User: What surface does this minibinder cover on its target, a probable redox protein of the C_GCAxxG_C_C family from Bacteroidota?

Target: MKKDLAVELFSKGFNCSQSVLAVLGPDLGLPQEQCLKVACAFGAGMARQQLTCGAVTGALMALGLKYGKGEHDDDACKLLTYRKTTDFVTAFMAKHQSIVCRDLLHGLDMNSPVGIDEINRLNLFNSSCPRYVADAVDIALCIVEDELMVF

Starting binder: MSEEDERALGEFVEALETTTDPEVFAEQLQGGLGRLMDFPRAIELLAAIAERQIPRFPPDAQARLRLFHERNLRFVRKWQRRQAASAR

Predicted starting complex, target first:
Amino acid sequence: MKKDLAVELFSKGFNCSQSVLAVLGPDLGLPQEQCLKVACAFGAGMARQQLTCGAVTGALMALGLKYGKGEHDDDACKLLTYRKTTDFVTAFMAKHQSIVCRDLLHGLDMNSPVGIDEINRLNLFNSSCPRYVADAVDIALCIVEDELMVF
Amino acid sequence: MSEEDERALGEFVEALETTTDPEVFAEQLQGGLGRLMDFPRAIELLAAIAERQIPRFPPDAQARLRLFHERNLRFVRKWQRRQAASAR
């Protein structure tokens, strides 16, 4: 399952955005190396600012690869991409109650000594974040997958 | 499914069955999507609720609610299919 490959990448030290995009993007026309590079900045809610979760941004980039409006596409592609994005965010919010890294880490600040100690005590990077990565992959696949022939 | 999940699902179903505003009904359906994603018999439950409750709303709202409901059902089917494959 692609979600298992993404969790494996995450366990190897790639961030959540890299992990999600790298398993979705190659089948959508972006080689894995480019996926890893382009997603790198979005980890830890954009370089540890704990804004939008990297698992979410990684999935949104994949939706952009699938549906996005390029130079030779009309505005219908942009509107479809927005609809798919809304569907993804809605499903992720319904399951996890937020798309924000800070909220998903129980409000804890990874940049403070107290916050990072508590994140580590609760093991959130190894328990919660892998789940967000796995679910982001599967939600994105549910949204794109009239392409059930791609396995 | 845990006993806690079954209780929460029962409360969700009861809210849907007592709502008289089509916009609130749609919001409650979407708000409960997380429970539906993991409930094994969610498809049957939602189909029964839709058959019983949607006709009670104004005719102009019924068509919109059916489309909205079908989108949610389609997503839940896809999600549950993927989770079943992972459990093997």

Model: It covers a mostly helical patch where the target's nonpolar Ala91, Ile139, Cys142 and Ile143 lie among charged residues, including Lys95, Asp138 and Glu145. All structures and binding effects here are computed, not measured.

User: What does M37Y/K78Y do to the binder?

Model: Loop residue Met37 rests against target Lys95, while Lys78 in helix 4 grazes target Cys142, Glu145 and Asp146. The mutant ranks far lower than the start. No reliable complex emerges, leaving the cause unclear.

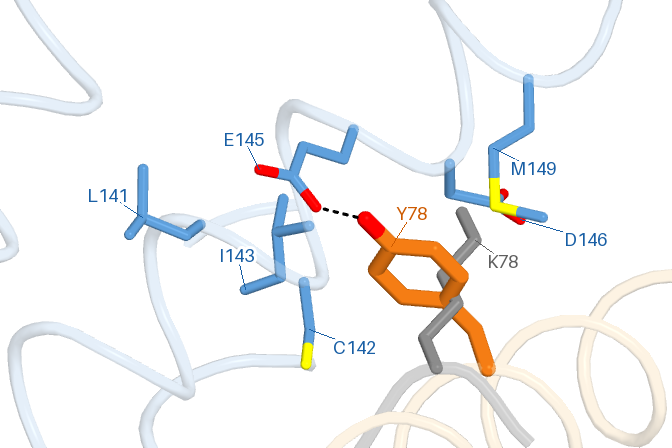
K78Y near target Cys142, Glu145 and Asp146, with the old side chain gray, the new one orange and target residues blue. The close-ups each come from a single predicted structure, whose polar contacts are dashed; the text follows the consensus of the predictions, so the two can differ.

User: And R82Y/Q83R?

Model: In helix 4, Arg82 forms a salt bridge with target Glu145, and Gln83 hydrogen-bonds to target Lys3 and Asp138. The predicted loss is large. Placement is uncertain, perhaps because both polar links are disturbed.

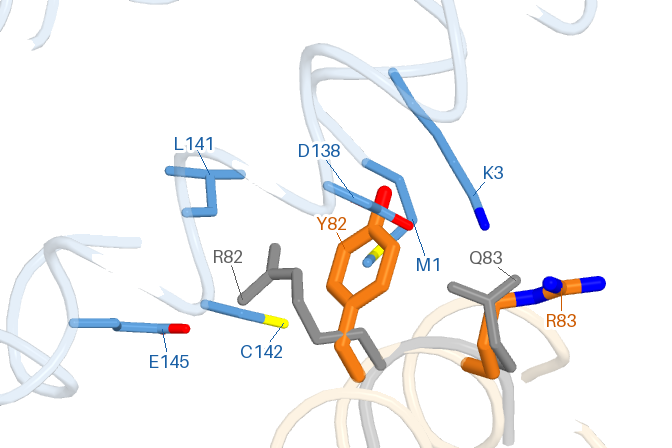
R82Y/Q83R overlaid on the earlier pose, near target Lys3, Asp138 and Glu145.

User: What about Q30I/Q83E?

Model: Gln30 in helix 2 touches target Thr90, and Gln83 links target Lys3 and Asp138. This pair is predicted to be strongly deleterious. There is no dependable pose, though glutamate might repel target Asp138.

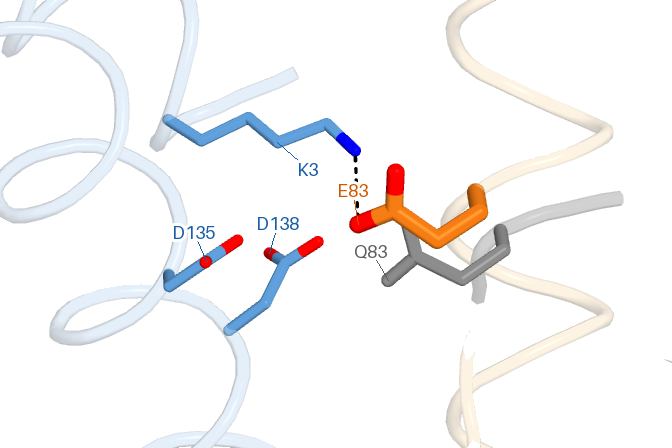
Q83E beside target Lys3, Asp135 and Asp138.

User: How does R71L/F75M fare?

Model: In helix 4, Arg71 has no steady partner, while Phe75 sits against target Ala91, Ile139, Cys142 and Ile143. The mutant badly underperforms in silico. It cannot be placed reliably; that nonpolar patch may prefer an aromatic ring.

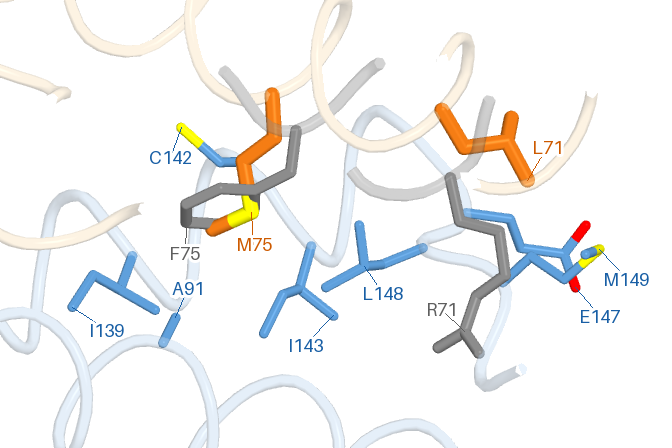
R71L/F75M near target Ala91, Cys142, Ile143 and Met149.

User: And R41E/K78R?

Model: Arg41 in helix 3 makes no lasting contact, and Lys78 only brushes target Cys142, Glu145 and Asp146. The predicted gain is large, making this the running best. Arg78 lies against target Cys142 and forms salt bridges with both acids, while binder Phe68 gains target Val150. Glu41 has no steady contact, so arginine's broad charged group is a plausible explanation, though neither substitution is tested alone.

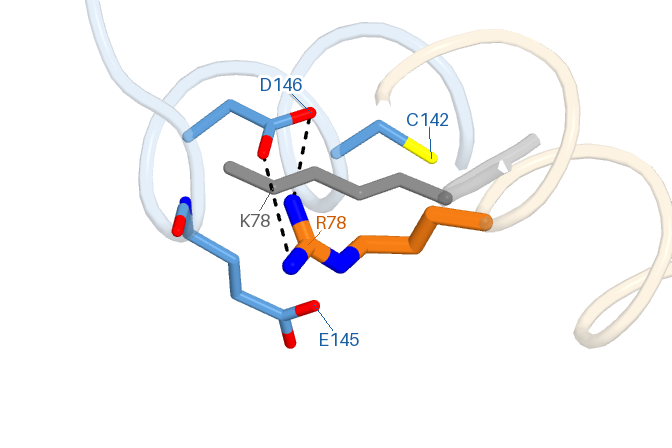
K78R beside target Cys142, Glu145 and Asp146.

User: What about G34L/R71K?

Model: Gly34 in helix 2 skims target Ala94 and Lys95, and Arg71 now touches target Met149. The pair is predicted to improve binding and joins the running best. Leu34 covers target Thr90, Ala91, Ala94 and Leu148, while Lys71 keeps the old contact. Binder Arg35 also engages as Gln30 and Met37 loosen. Added nonpolar burial may explain the gain, but leucine's share is not isolated.

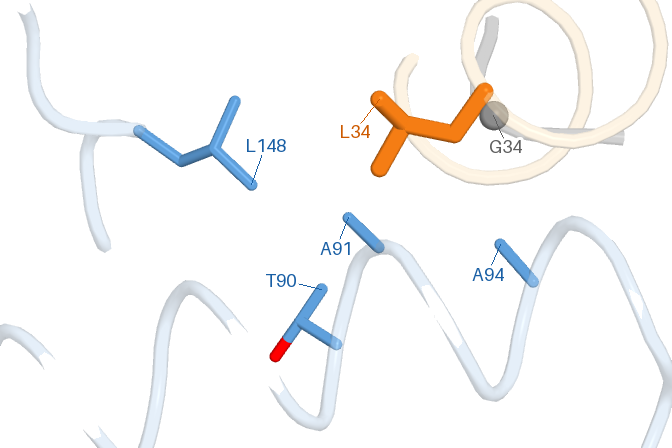
G34L among target Thr90, Ala91, Ala94 and Leu148.

User: What happens with L65A/Q83M?

Model: Leu65 in helix 4 meets target Phe151, and Gln83 bonds to target Lys3 and Asp138. The mutant ranks lower than the running best. Ala65 scarcely reaches the ring, and Met83 touches the aspartate without hydrogen bonding, so both may contribute.

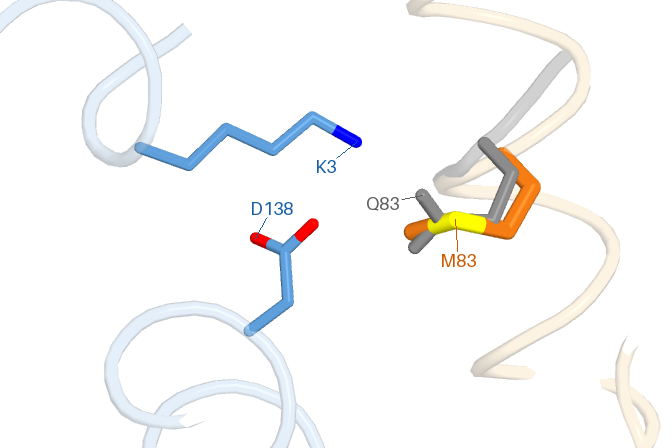
Q83M beside target Lys3 and Asp138.

User: And D38N/R78E?

Model: Loop residue Asp38 pairs with target Lys95, and Arg78 with target Glu145 and Asp146. This is predicted to impair binding severely. No trustworthy pose results, plausibly because one charge is erased and the other reversed beside two acids.

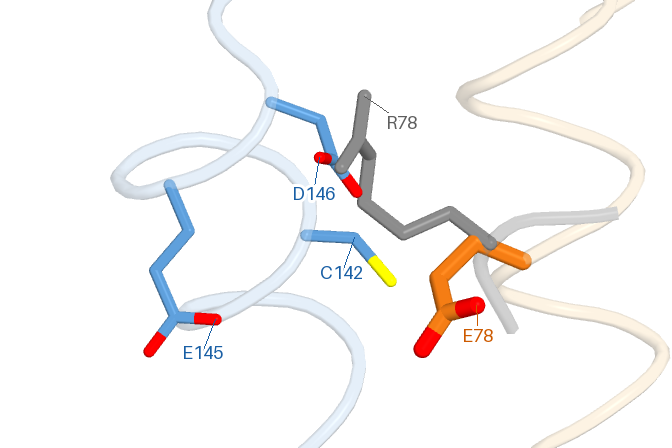
R78E beside target Cys142, Glu145 and Asp146.

User: How about M37L/N72Y?

Model: Met37 now grazes target Lys95 and Ile139, and Asn72 in helix 4 skims target Leu148 and Met149. The result is a predicted loss. Leu37 meets target Lys95, and Tyr72 contacts target Leu148 and the Met149 backbone. Binder Leu34 and Arg35 lose target Leu148 and Lys95, respectively, so the new contacts may displace more useful ones.

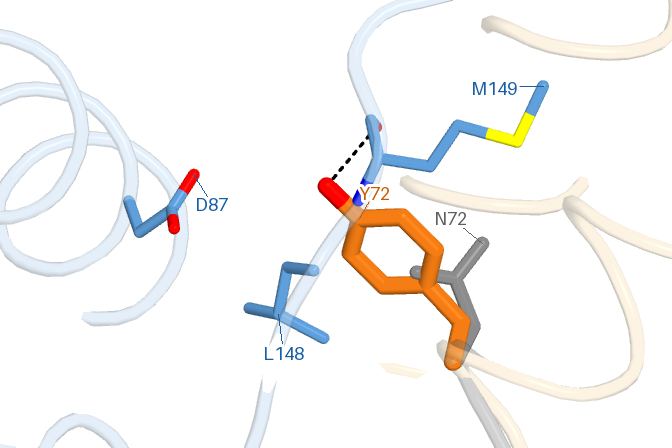
N72Y near target Asp87, Leu148 and Met149.

User: What does D38N/R78Q do?

Model: Asp38 and Arg78 supply salt bridges to target Lys95, Glu145 and Asp146. The mutant underperforms in silico. Gln78 still touches target Cys142 and Glu145, but the bridges vanish, suggesting that contact cannot replace complementary charge.

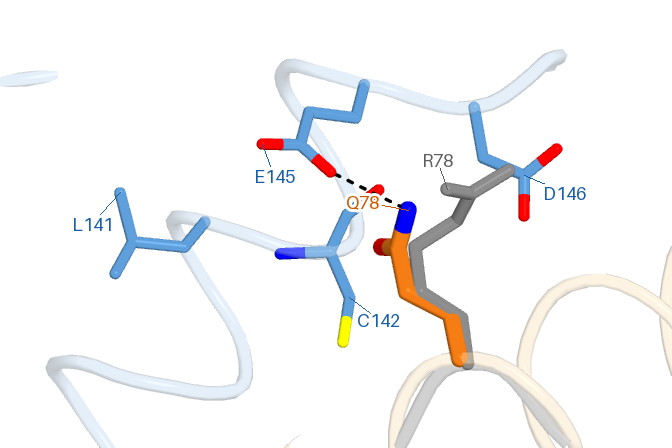
R78Q near target Cys142, Glu145 and Asp146.

User: And F75I/R78L?

Model: Phe75 now contacts target Ala91, Cys142, Ile143 and Leu148, while Arg78 bridges target Glu145 and Asp146. The pair is predicted to be deleterious. Ile75 trades the nonpolar patch for target Asp146, Leu78 keeps its neighbors without salt bridges, and binder helix 2 releases target Phe151. Each change could cost something.

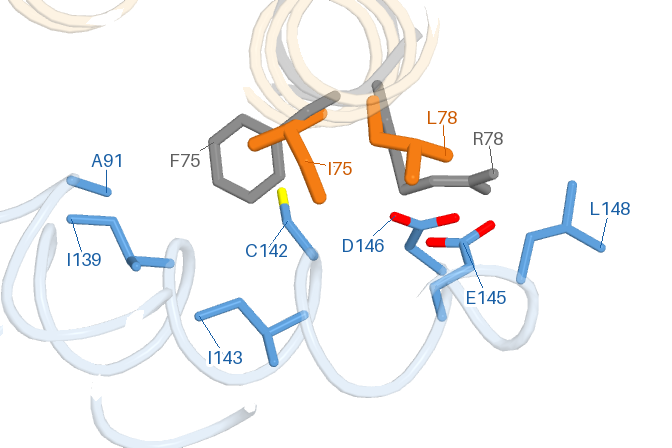
F75I/R78L near target Ala91, Ile143, Glu145 and Asp146.

User: What about F68M/W79Y?

Model: In helix 4, Phe68 lies along target Met149, Val150 and Phe151, and Trp79 spans target Lys95, Asp135, Asp138, Ile139 and Cys142. This mutant ranks lower. Met68 keeps the same partners, while Tyr79 hydrogen-bonds to target Lys95 and Asp135 but loses Ile139. Those bonds may not repay the lost aromatic surface.

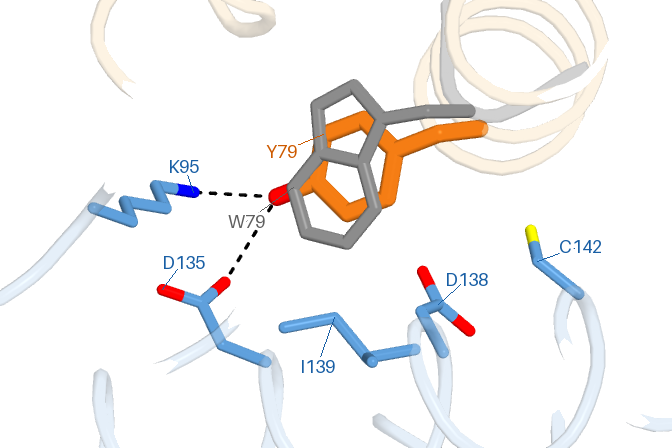
W79Y among target Lys95, Asp135, Asp138 and Ile139.

User: How does L34V/L65Y fare?

Model: Leu34 covers target Thr90, Ala91, Ala94 and Leu148, and Leu65 touches target Phe151. A large predicted loss follows. Tyr65 retains its partner, but Val34 reaches only the alanines, suggesting that valine's shortness is part of the cause.

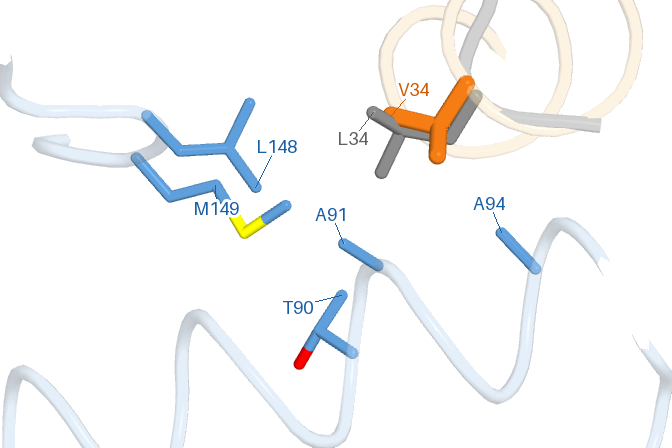
L34V among target Thr90, Ala91, Ala94 and Leu148.

User: And M37G/W79H?

Model: Met37 lightly contacts target Lys95 and Ile139, both within the patch under Trp79. The mutant ranks far lower. Its placement is unresolved; a smaller ring and a more flexible loop could both matter.

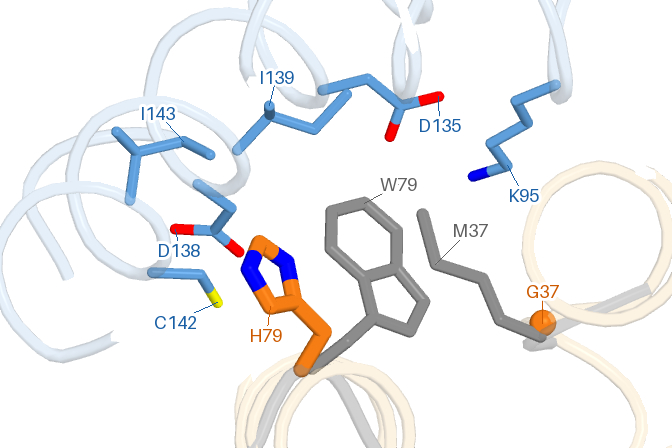
M37G/W79H overlaid on the earlier pose, near target Lys95, Asp138 and Ile139.

User: What happens with F75I/R82K?

Model: Phe75 occupies the patch around target Ile143, and Arg82 now lies against target Asp138, Leu141 and Cys142. These substitutions are predicted to impair binding greatly. Without a reliable complex, poorer coverage by smaller side chains is only a guess.

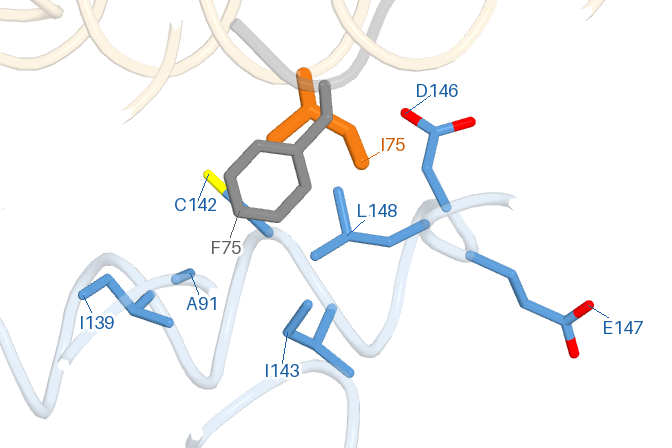
F75I near target Ala91, Cys142, Ile143 and Leu148.

User: How about M37I/N72Q?

Model: Met37 brushes target Lys95 and Ile139, as Asn72 does target Leu148 and Met149. The pair is predicted to be neutral and is not kept. Gln72 remains peripheral, and Ile37 gains target Lys95 as binder Arg35 loses it, possibly an even trade.

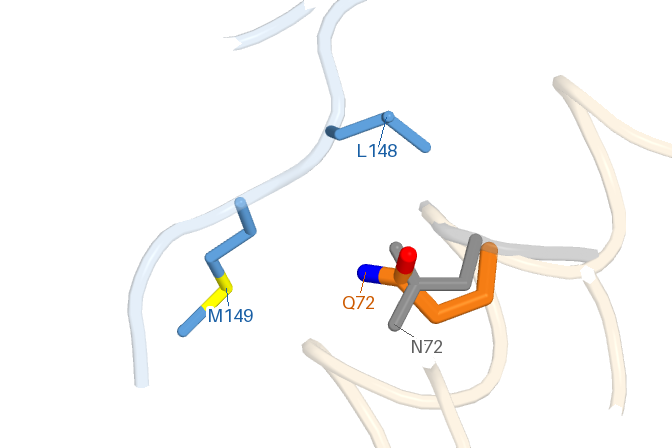
N72Q beside target Leu148 and Met149.

User: And D38Y/N72Y?

Model: Asp38 pairs with target Lys95, while Asn72 skims target Leu148 and Met149. The mutant underperforms by a wide margin in silico. No dependable arrangement appears, perhaps reflecting the missing salt bridge and added bulk.

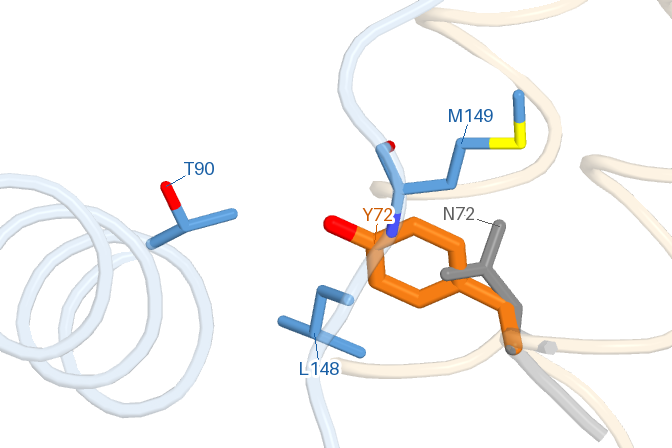
N72Y overlaid on the earlier pose, near target Thr90, Leu148 and Met149.

User: What does Q30F/R78K do?

Model: Gln30 grazes target Thr90, Leu148 and Met149, and Arg78 bridges target Glu145 and Asp146. This is predicted to be strongly deleterious. Lys78 keeps a salt bridge only to target Asp146. Phe30 meets target Thr90 and Leu148, while binder Leu34 loses target Thr90 and Ala91. Crowding and reduced charge pairing may both contribute.

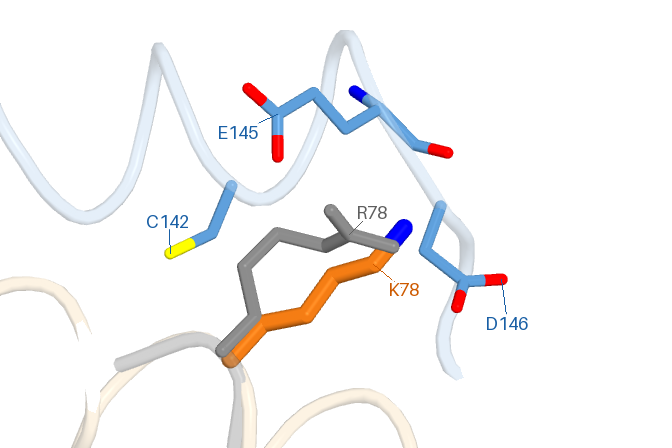
R78K beside target Cys142, Glu145 and Asp146.

User: And K71R/Q83E?

Model: Lys71 touches target Met149, and Gln83 bonds to target Lys3 and Asp138. The mutant ranks lower. Arg71 keeps the contact, and Glu83 forms a salt bridge with target Lys3 but sits near target Asp135 and Asp138, whose repulsion probably outweighs it.

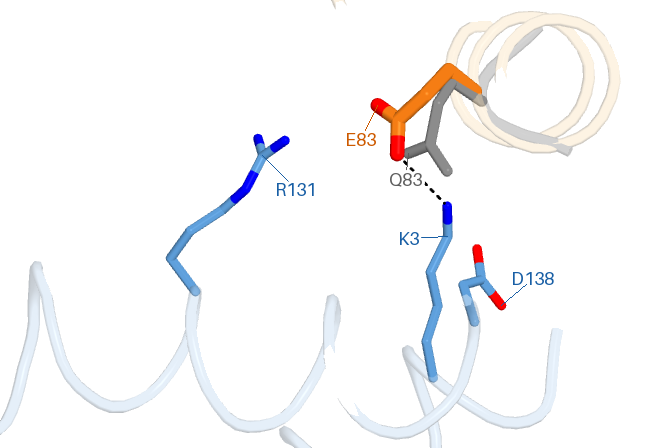
Q83E near target Lys3, Arg131 and Asp138.

User: Which design is best overall?

Model: G34L/R41E/R71K/K78R, which ranks far higher than the start and has a confidently predicted interface.

Final binder: MSEEDERALGEFVEALETTTDPEVFAEQLQGGLLRLMDFPEAIELLAAIAERQIPRFPPDAQARLRLFHEKNLRFVRRWQRRQAASAR

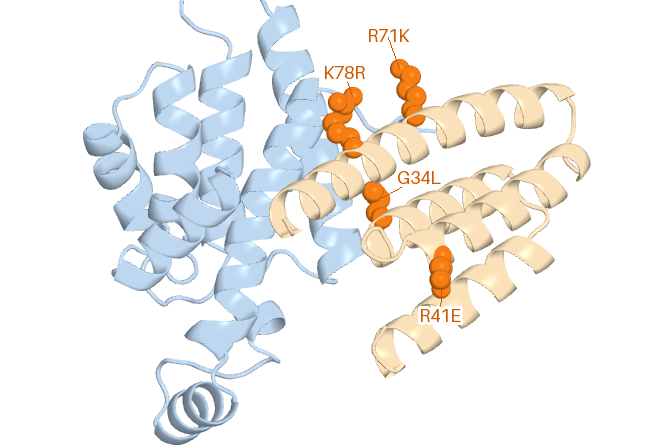
The final complex, with the target pale blue, the binder pale orange and the G34L/R41E/R71K/K78R side chains as orange spheres.

User: What does this target want from a binder?

Model: The predictions favor a nonpolar center with matched polar edges, though paired substitutions leave each position's role an inference. In the center, they favor Leu34 over target Ala91 and Ala94, Phe75 against target Cys142 and Ile143, and Trp79 across target Ile139. Binder Leu65 and Phe68 add nonpolar cover for the target's tail around Phe151.

At the edges, they favor Arg78 for target Glu145 and Asp146, Asp38 for target Lys95, and a long Arg82 along target Asp138 and Leu141. Neutral Gln83 suits the opposite charges of target Lys3 and Asp138 because it can hydrogen-bond to both.

They disfavor shrinking the central side chains, removing the charges at binder positions 38 and 78, placing a charge at 83, and adding rings at 30 or 72, where new contacts can come at the expense of existing ones.